Tuning a nanobody against a bacterial receiver domain

The target is a response regulator receiver domain-containing protein from Flavisolibacter ginsengisoli.

Target sequence: MNYLLQTIFEKEYRFVPVADVFQATHQLRINKQIGALIVDVDFQPQQSWELIQHIKSSRLFKIPVIVLATENNDSVKQKSYEFELDEIFFKPFNPVDLIAAIKNLTSETMLSNV

Starting nanobody: QVQLVESGGGLVQAGDSLTLSCAASGRTFSTKAMGWFRQHPGKEREFVASINWVRDKTYYADSVKGRFTISRDDVKNMVYLQMNSLKPEDTAVYYCAAARFSSNVIRESAYDYWGQGTQVTVSS

Structure prediction before any mutation:
């Protein structure tokens, strides 16, 4: 299951599940508080990479993309160059580390927009 | 493309201290973490220590906690491993590694670039 991350209050986050490109783009249009995309590329890999491609190539949405994958998924490294991914977490991972990386990426995005 | 060169290895006695250095060159601003691994004779390479750019968070293998300290110098693109209270069990080839991502930095598979290694030998 792929997720959009919504900031509810200053440091509180909400995961919005999305199943495909259509749901993801719909949520991004109606919810301006979404600040990241989290994609598990082991789940339905073709659809997951299509979602990543759509978001990273979009001129309308400029959000970080974080990939979750098994450690031995060799295509992830190559595709990470192709799409300029923002982060990759190999399973199993510590959820605290995921949240910390998301906080760092959203801070960097806001700083570069100044 | 990032190149890594380790230095500072050598022969020391148990209880001595030693500092390893790793110089990074090339597209170093694209890396978000660096770490040290070591390979004992006849064994697989194992994690020693790492540091990432997210709050400069550091990680240590249990066998080195309290004795080893990893640090970095952003300006010089250097990472250091201060090794105190060395034991014969610390004898290994030490490898510097760099990663494009800040996550999973205790796992060998997270690292995209590797140095050639430097030998550390601790005699009893």
């Amino acid at each position: 299951m792929n997720y959009l991350l919504q900031t509810i209050f200053e440091k509180e986050y909400r995961f919005v599940p999305v199943a495909d490109v259509f749901q993801a783009t719909h949520q991004l249009r109606i919810n301006k508080q979404i600040g990241a995309l989290i994609v598990d590329v082991d789940f339905q890999p073709q659809q997951s990479w299509e979602l990543i491609q759509h978001i990273k190539s979009s001129r309308l949405f400029k959000i970080p993309v974080i990939v979750l994958a098994t450690e031995n998924n060799d295509s992830v490294k190559q595709k990470s160059y192709e799409f300029e991914l923002d982060e990759i977490f190999f399973k199993p991972f510590n959820p605290v580390d995921l949240i910390a990386a998301i906080k760092n990426l959203t801070s960097e995005t806001m700083l570069s927009n100044v | 493309q990032v190149q890594l060169v380790e230095s500072g290895g050598g022969l020391v006695q148990a209880g001595d201290s030693l500092t390893l250095s790793c110089a990074a060159s090339g597209r170093t601003f694209s890396t978000k973490a660096m770490g040290w691994f070591r390979q004992h004779p006849g064994k697989e390479r194992e994690f020693v220590a790492s540091i990432n750019w997210v709050r400069d968070k550091t990680y240590y293998a249990d066998s080195v906690k309290g004795r080893f300290t990893i640090s970095r110098d952003d300006v010089k693109n250097m990472v250091y491993l201060q090794m105190n209270s060395l034991k014969p069990e610390d004898t290994a080839v030490y490898y510097c590694a760099a990663a494009r991502f800040s996550s999973n930095v205790i796992r060998e598979s997270a690292y995209d670039y590797w140095g050639q290694g430097t030998q550390v030998t601790v005699s009893s």

The site comprises the target's E87–F90 strand, nearby loops, and helices bearing K77, Y81 and D97–N104. Numbering is sequential along each chain, without an antibody scheme. All structures and binding outcomes here are computed, not measured. Each round mutates the template, the best nanobody so far.

Round 1 makes S103G and I106G in CDR3. S103 hydrogen-bonds to target E87 and the I88 backbone and packs against F89; I106 has no lasting contact. Does predicted binding survive these mutations intact?

Prediction: Yes, and it improves, so both enter the template. G103 only grazes the strand, G106 stays free, and binder A110 now meets target F90. Glycine may let the loop settle better, though neither mutation is tested alone.

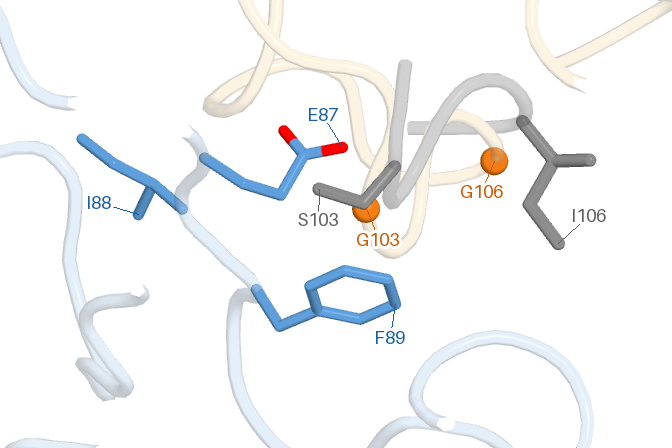
S103G and I106G near target E87, I88 and F89, with old side chains gray, new ones orange and target residues blue. Each close-up shows one of several predicted models, with close polar atoms joined by dashes; some don't hold up in repeat predictions, and the text doesn't count them.

Round 2 makes R100H in CDR3, where arginine hydrogen-bonds to target S80 and lies against Y81. Gain, loss or no change?

Prediction: Loss. No reliable pose emerges. Histidine may be too short to replace arginine along this helix.

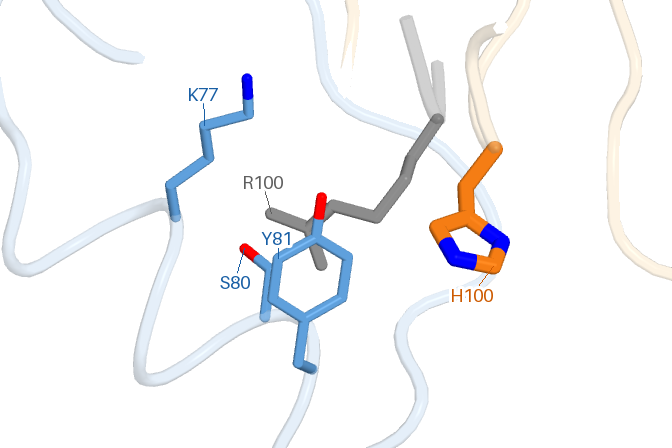
R100H beside target K77, S80 and Y81.

Round 3 pairs K32R in CDR1 with Y59S in CDR2. K32 hydrogen-bonds to the target's D86 backbone, and Y59 to its D97. Assuming this variant were built, would it beat the template?

Prediction: Probably not; it would fall short. Its placement is uncertain, and either mutation could disturb a hydrogen bond.

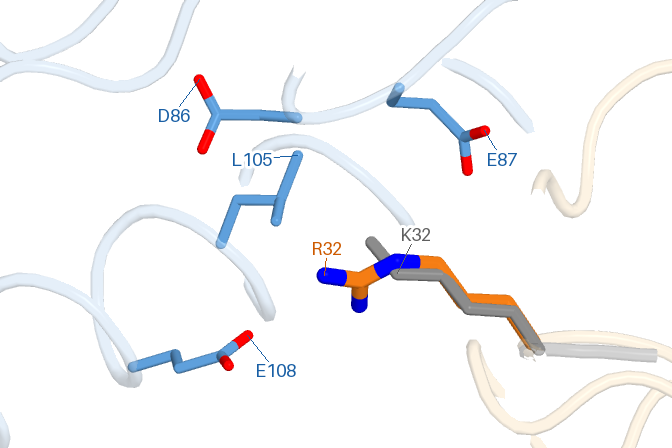
K32R with target D86, E87, L105 and E108.

Round 4 makes A110L in CDR3, where alanine rests on target F90. Does it help or hurt?

Prediction: It helps, and L110 is kept. Leucine still rests on F90, probably covering more of the ring. Binder G103 gains a backbone hydrogen bond to target E87, and binder R107 gains contacts with target E71 and P92.

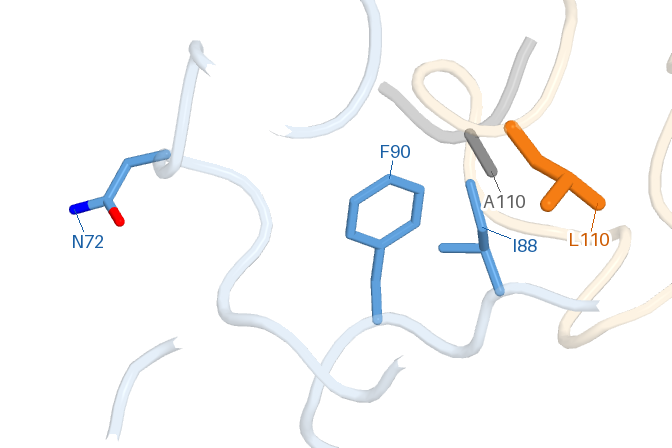
A110L near target N72, I88 and F90.

Round 5 makes W53F in CDR2, where tryptophan has no persistent target contact. Is it correct to expect this variant to outperform the template?

Prediction: Correct; it does better, and F53 is carried forward. Phenylalanine makes no persistent contact either, so contacts do not explain the gain.

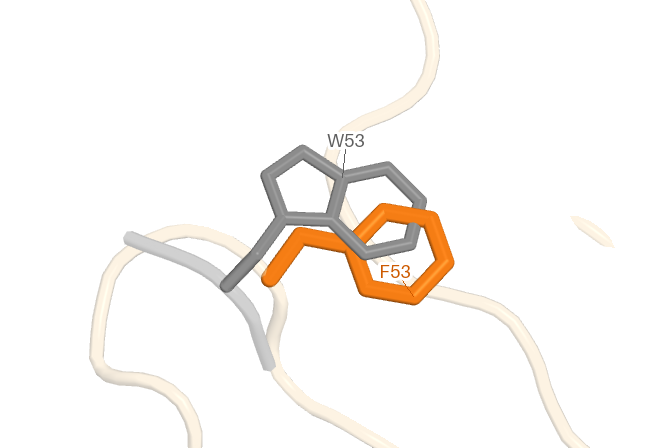
W53F, with no target residue close enough to draw.

Round 6 combines L110A and Y111Q in CDR3. L110 packs against target F90, while Y111 brushes K77. Does predicted binding survive the pair intact?

Prediction: No, it weakens. A110 still reaches F90, Q111 holds no contact, and binder N104 leaves target F89. Giving up leucine's bulk plausibly costs something, but Y111Q may contribute too.

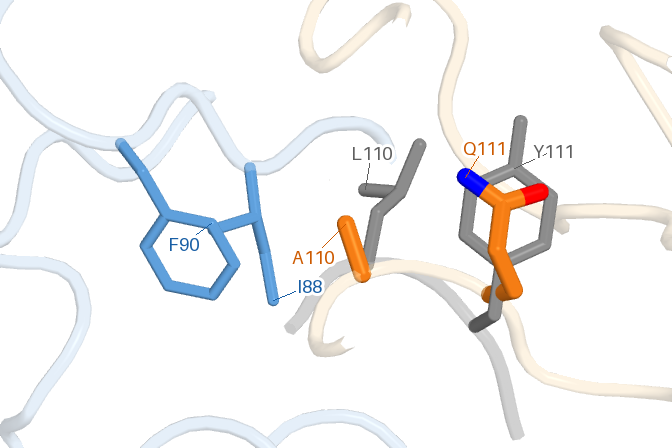
L110A and Y111Q with target I88 and F90.

Round 7 makes N104F in CDR3. The asparagine sits against target F89 and F90 and hydrogen-bonds to the F90 backbone. Gain, loss or no change?

Prediction: A large loss, with no dependable pose. Despite the aromatic neighbors, a ring may not fit, and it cannot supply that hydrogen bond.

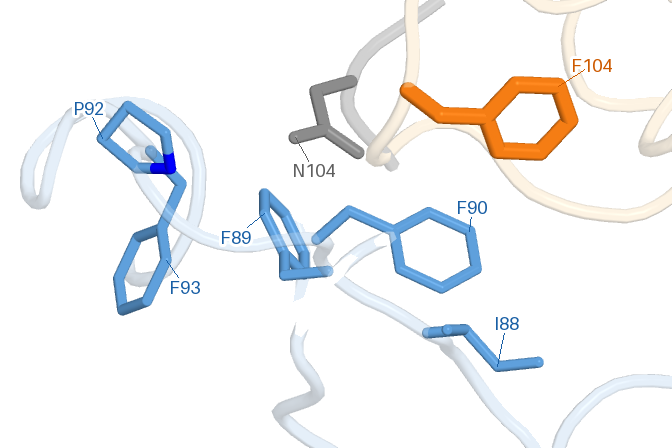
N104F among target I88, F89, F90, P92 and F93.

Round 8 makes G103E in CDR3, where glycine's backbone hydrogen-bonds to target E87. If built, would this variant beat the template?

Prediction: Probably not; it would fall far short. E103 touches target F89 but loses the bond, and binder N104 and S109 shed packing contacts. The side chain likely crowds the strand and brings negative charge near E87.

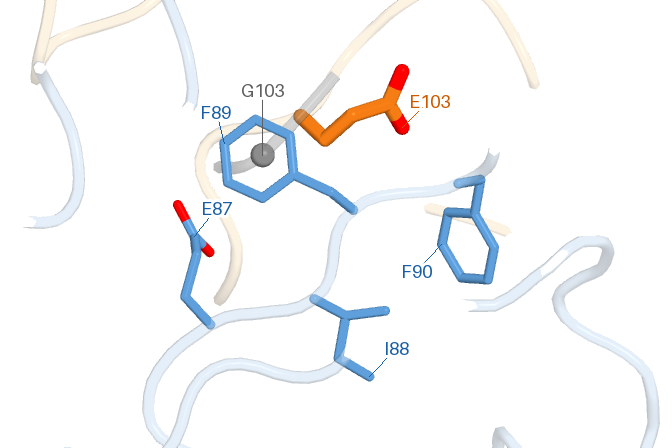
G103E against target E87, I88, F89 and F90.

Round 9 makes L110E, replacing the CDR3 leucine on target F90. Does it help or hurt?

Prediction: It hurts badly. E110 still meets F90 but lies close to target E87, and binder N104 stops packing against F89 and F90. Charge repulsion and a poorer match to the ring are likely causes.

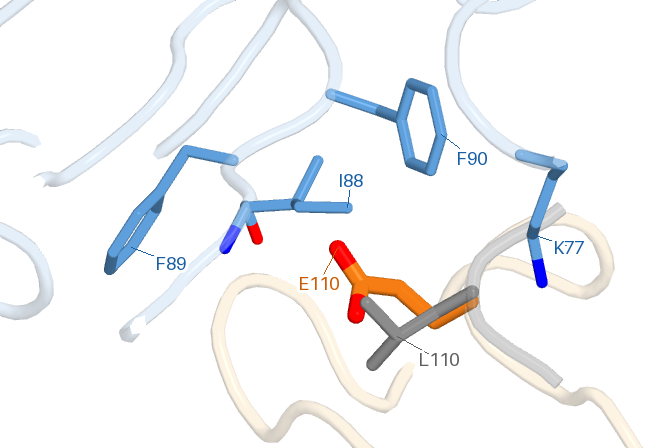
L110E near target K77, I88, F89 and F90.

Round 10 makes Y111Q alone, replacing the CDR3 tyrosine that skims target K77. Is it correct to expect this variant to outperform the template?

Prediction: Incorrect; it underperforms by a wide margin. Q111 forms a backbone hydrogen bond to K77, but binder R100, F101 and S109 each lose a contact. Tyrosine may support the loop's shape. The drop exceeds that of round 6, so these mutations do not simply add up.

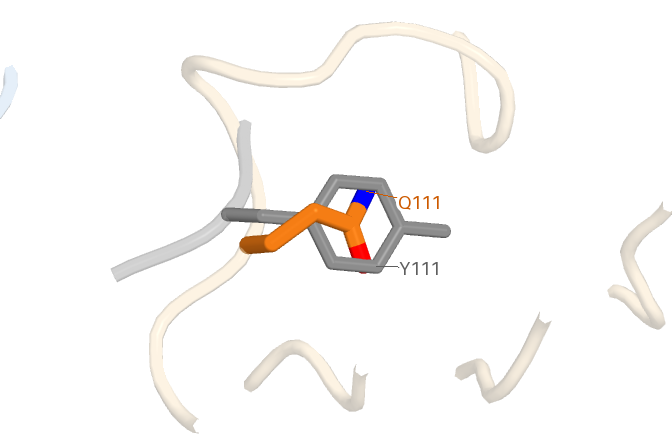
Y111Q, with no target residue within drawing range.

Round 11 makes F101I and E108F in CDR3. F101 packs against target S80 and L85 through I88; binder E108 only grazes target E71. Does predicted binding survive both intact?

Prediction: Yes, and it improves, so both join the template. I101 trades S80 for Y81, F108 remains peripheral, and binder R55 gains a salt bridge to target E87. Isoleucine may fit better, or removing an acid near E71 may help; the two are not separated.

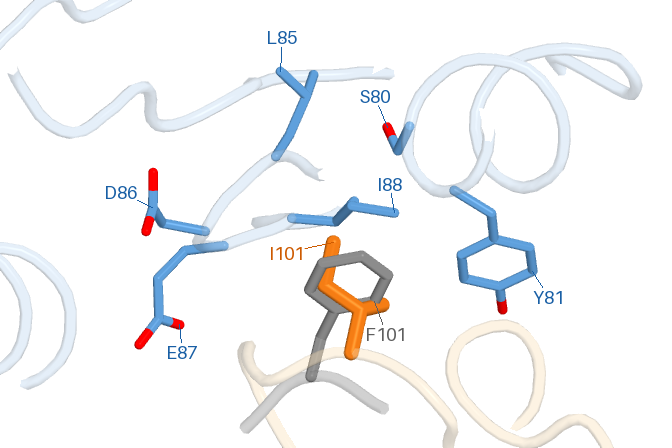
F101I among target S80, Y81, L85, D86, E87 and I88.

Round 12 pairs Y59I in CDR2 with L110R in CDR3. Y59 now only brushes target D97, while L110 lies on F90. Gain, loss or no change?

Prediction: A large loss, leaving no trustworthy pose. Charge on F90 is a plausible culprit, as with L110E, but Y59I could share the blame.

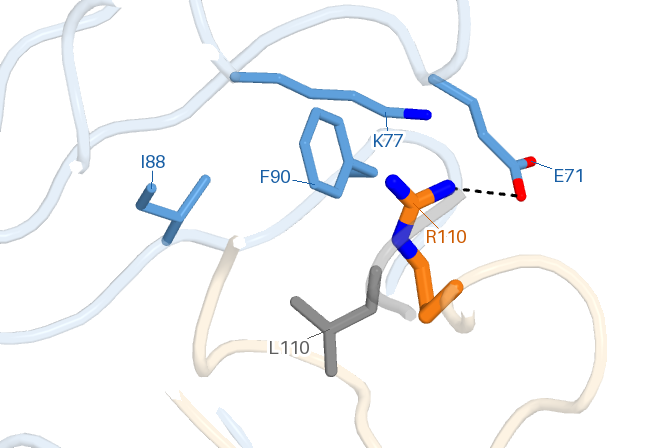
L110R near target E71, K77, I88 and F90.

Round 13 makes N104R in CDR3, where asparagine touches target F89 and hydrogen-bonds to the F90 backbone. Were it built, would this variant beat the template?

Prediction: Probably not; it would trail far behind, and its placement is unresolved. Together with N104F, this suggests that the spot needs a compact polar group.

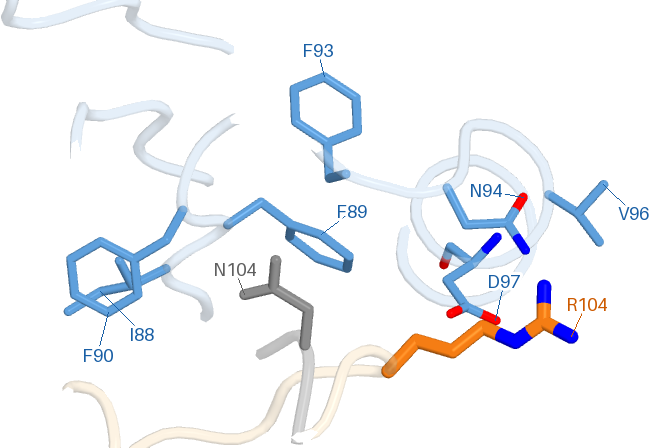
N104R overlaid on the template's pose, with target I88, F89, F90, F93, N94, V96 and D97.

Round 14 combines R55I in CDR2 with R100E in CDR3. R55 forms a salt bridge with target E87 and lies along target A100, A101 and N104; R100 rests on Y81. Does the pair help or hurt?

Prediction: It hurts. I55 retains only target N104, E100 stays on Y81, and binder S102 loses its hydrogen bond to E87. The missing salt bridge may matter, though R100E is also a suspect.

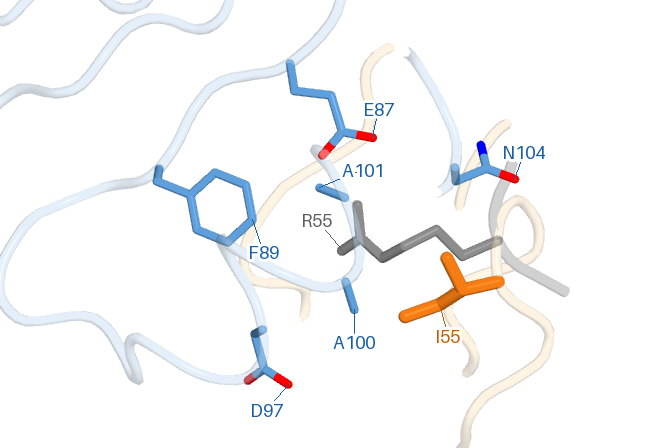
R55I with target E87, F89, D97, A100, A101 and N104.

Round 15 makes R55E in CDR2 and R107K in CDR3. R55 pairs with target E87. R107 forms a salt bridge with E71, hydrogen-bonds to the P92 backbone, and packs against E71, F90 and P92. Is it correct to expect this variant to outperform the template?

Prediction: Incorrect; it does far worse, with no credible pose. E55 probably repels E87, and lysine may not reproduce arginine's several contacts; their shares are unknown.

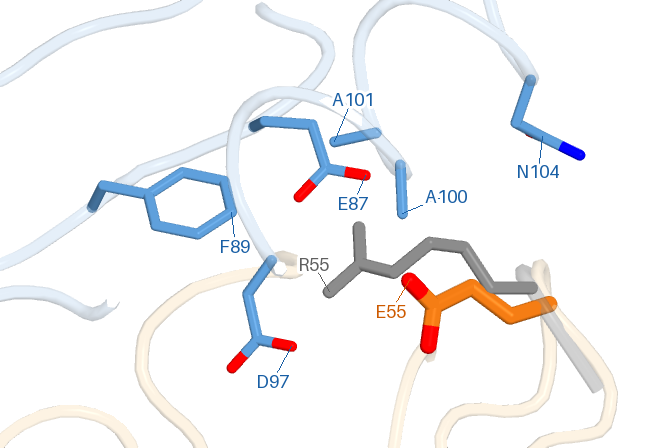
R55E overlaid on the template's pose, with target E87, F89, D97, A100, A101 and N104.

Round 16 makes G103F, replacing the CDR3 glycine whose backbone bonds to target E87. Does predicted binding survive intact?

Prediction: No, it weakens sharply. F103 reaches target F90, but that bond disappears, as do binder S102's bond to E87 and R107's salt bridge to E71. Since both glutamate and phenylalanine fare poorly here, size is the likely problem.

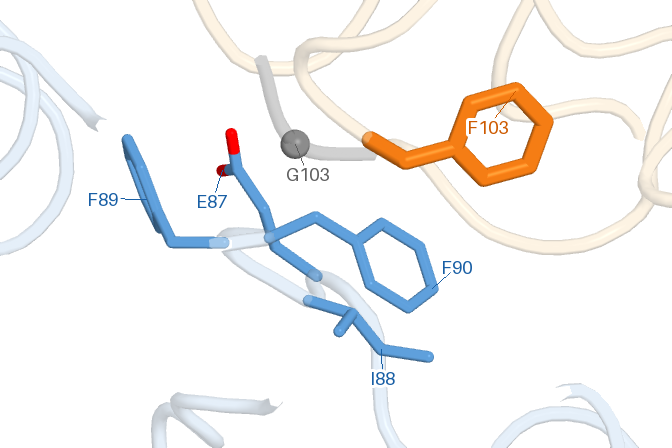
G103F against target E87, I88, F89 and F90.

Round 17 makes F108M in CDR3, where phenylalanine just skims target E71. Gain, loss or no change?

Prediction: Essentially no change, so F108 stays. Methionine is equally peripheral, suggesting that the ring itself matters little.

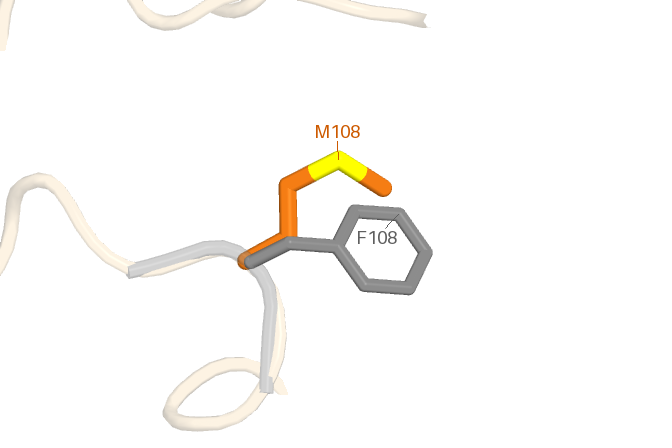
F108M, with no target residue near enough to show.

The best design is the round 11 template, carrying W53F, F101I, S103G, I106G, E108F and A110L. Its modelled interface is confident, and it is predicted to bind far better than the start.

Final nanobody: QVQLVESGGGLVQAGDSLTLSCAASGRTFSTKAMGWFRQHPGKEREFVASINFVRDKTYYADSVKGRFTISRDDVKNMVYLQMNSLKPEDTAVYYCAAARISGNVGRFSLYDYWGQGTQVTVSS

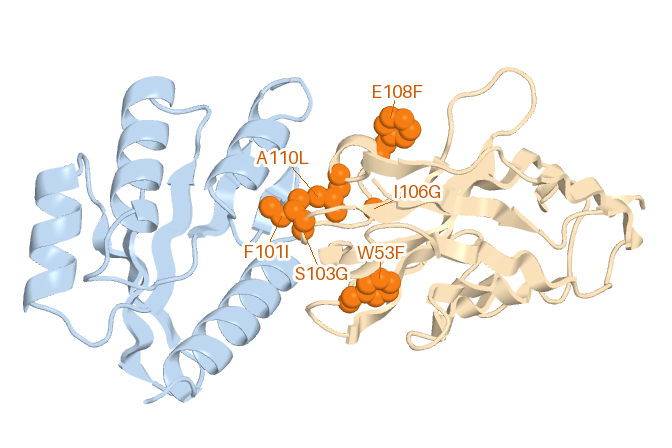
The final complex, with target pale blue, binder pale orange and side chains that differ from the start as orange spheres.

The predictions favor a CDR3 lying close along the target's E87–F90 strand. On the binder, that means hydrophobic I101 against target Y81 and L85–I88, S102 hydrogen-bonding to the strand, tiny G103, compact polar N104 at the F90 backbone, and nonpolar L110 on the F90 ring. Around this core, they favor keeping binder R55 and R107 opposite target E87 and E71, R100 on target Y81, and tyrosine at 111, although R55 and R107 are only mutated alongside other residues. Binder S109 and D112 add hydrogen bonds and a salt bridge around target E71, K77 and Y81, but go untested.

The predictions disfavor bulk at binder positions 103 and 104, charge at 110, and acidic side chains near target E87.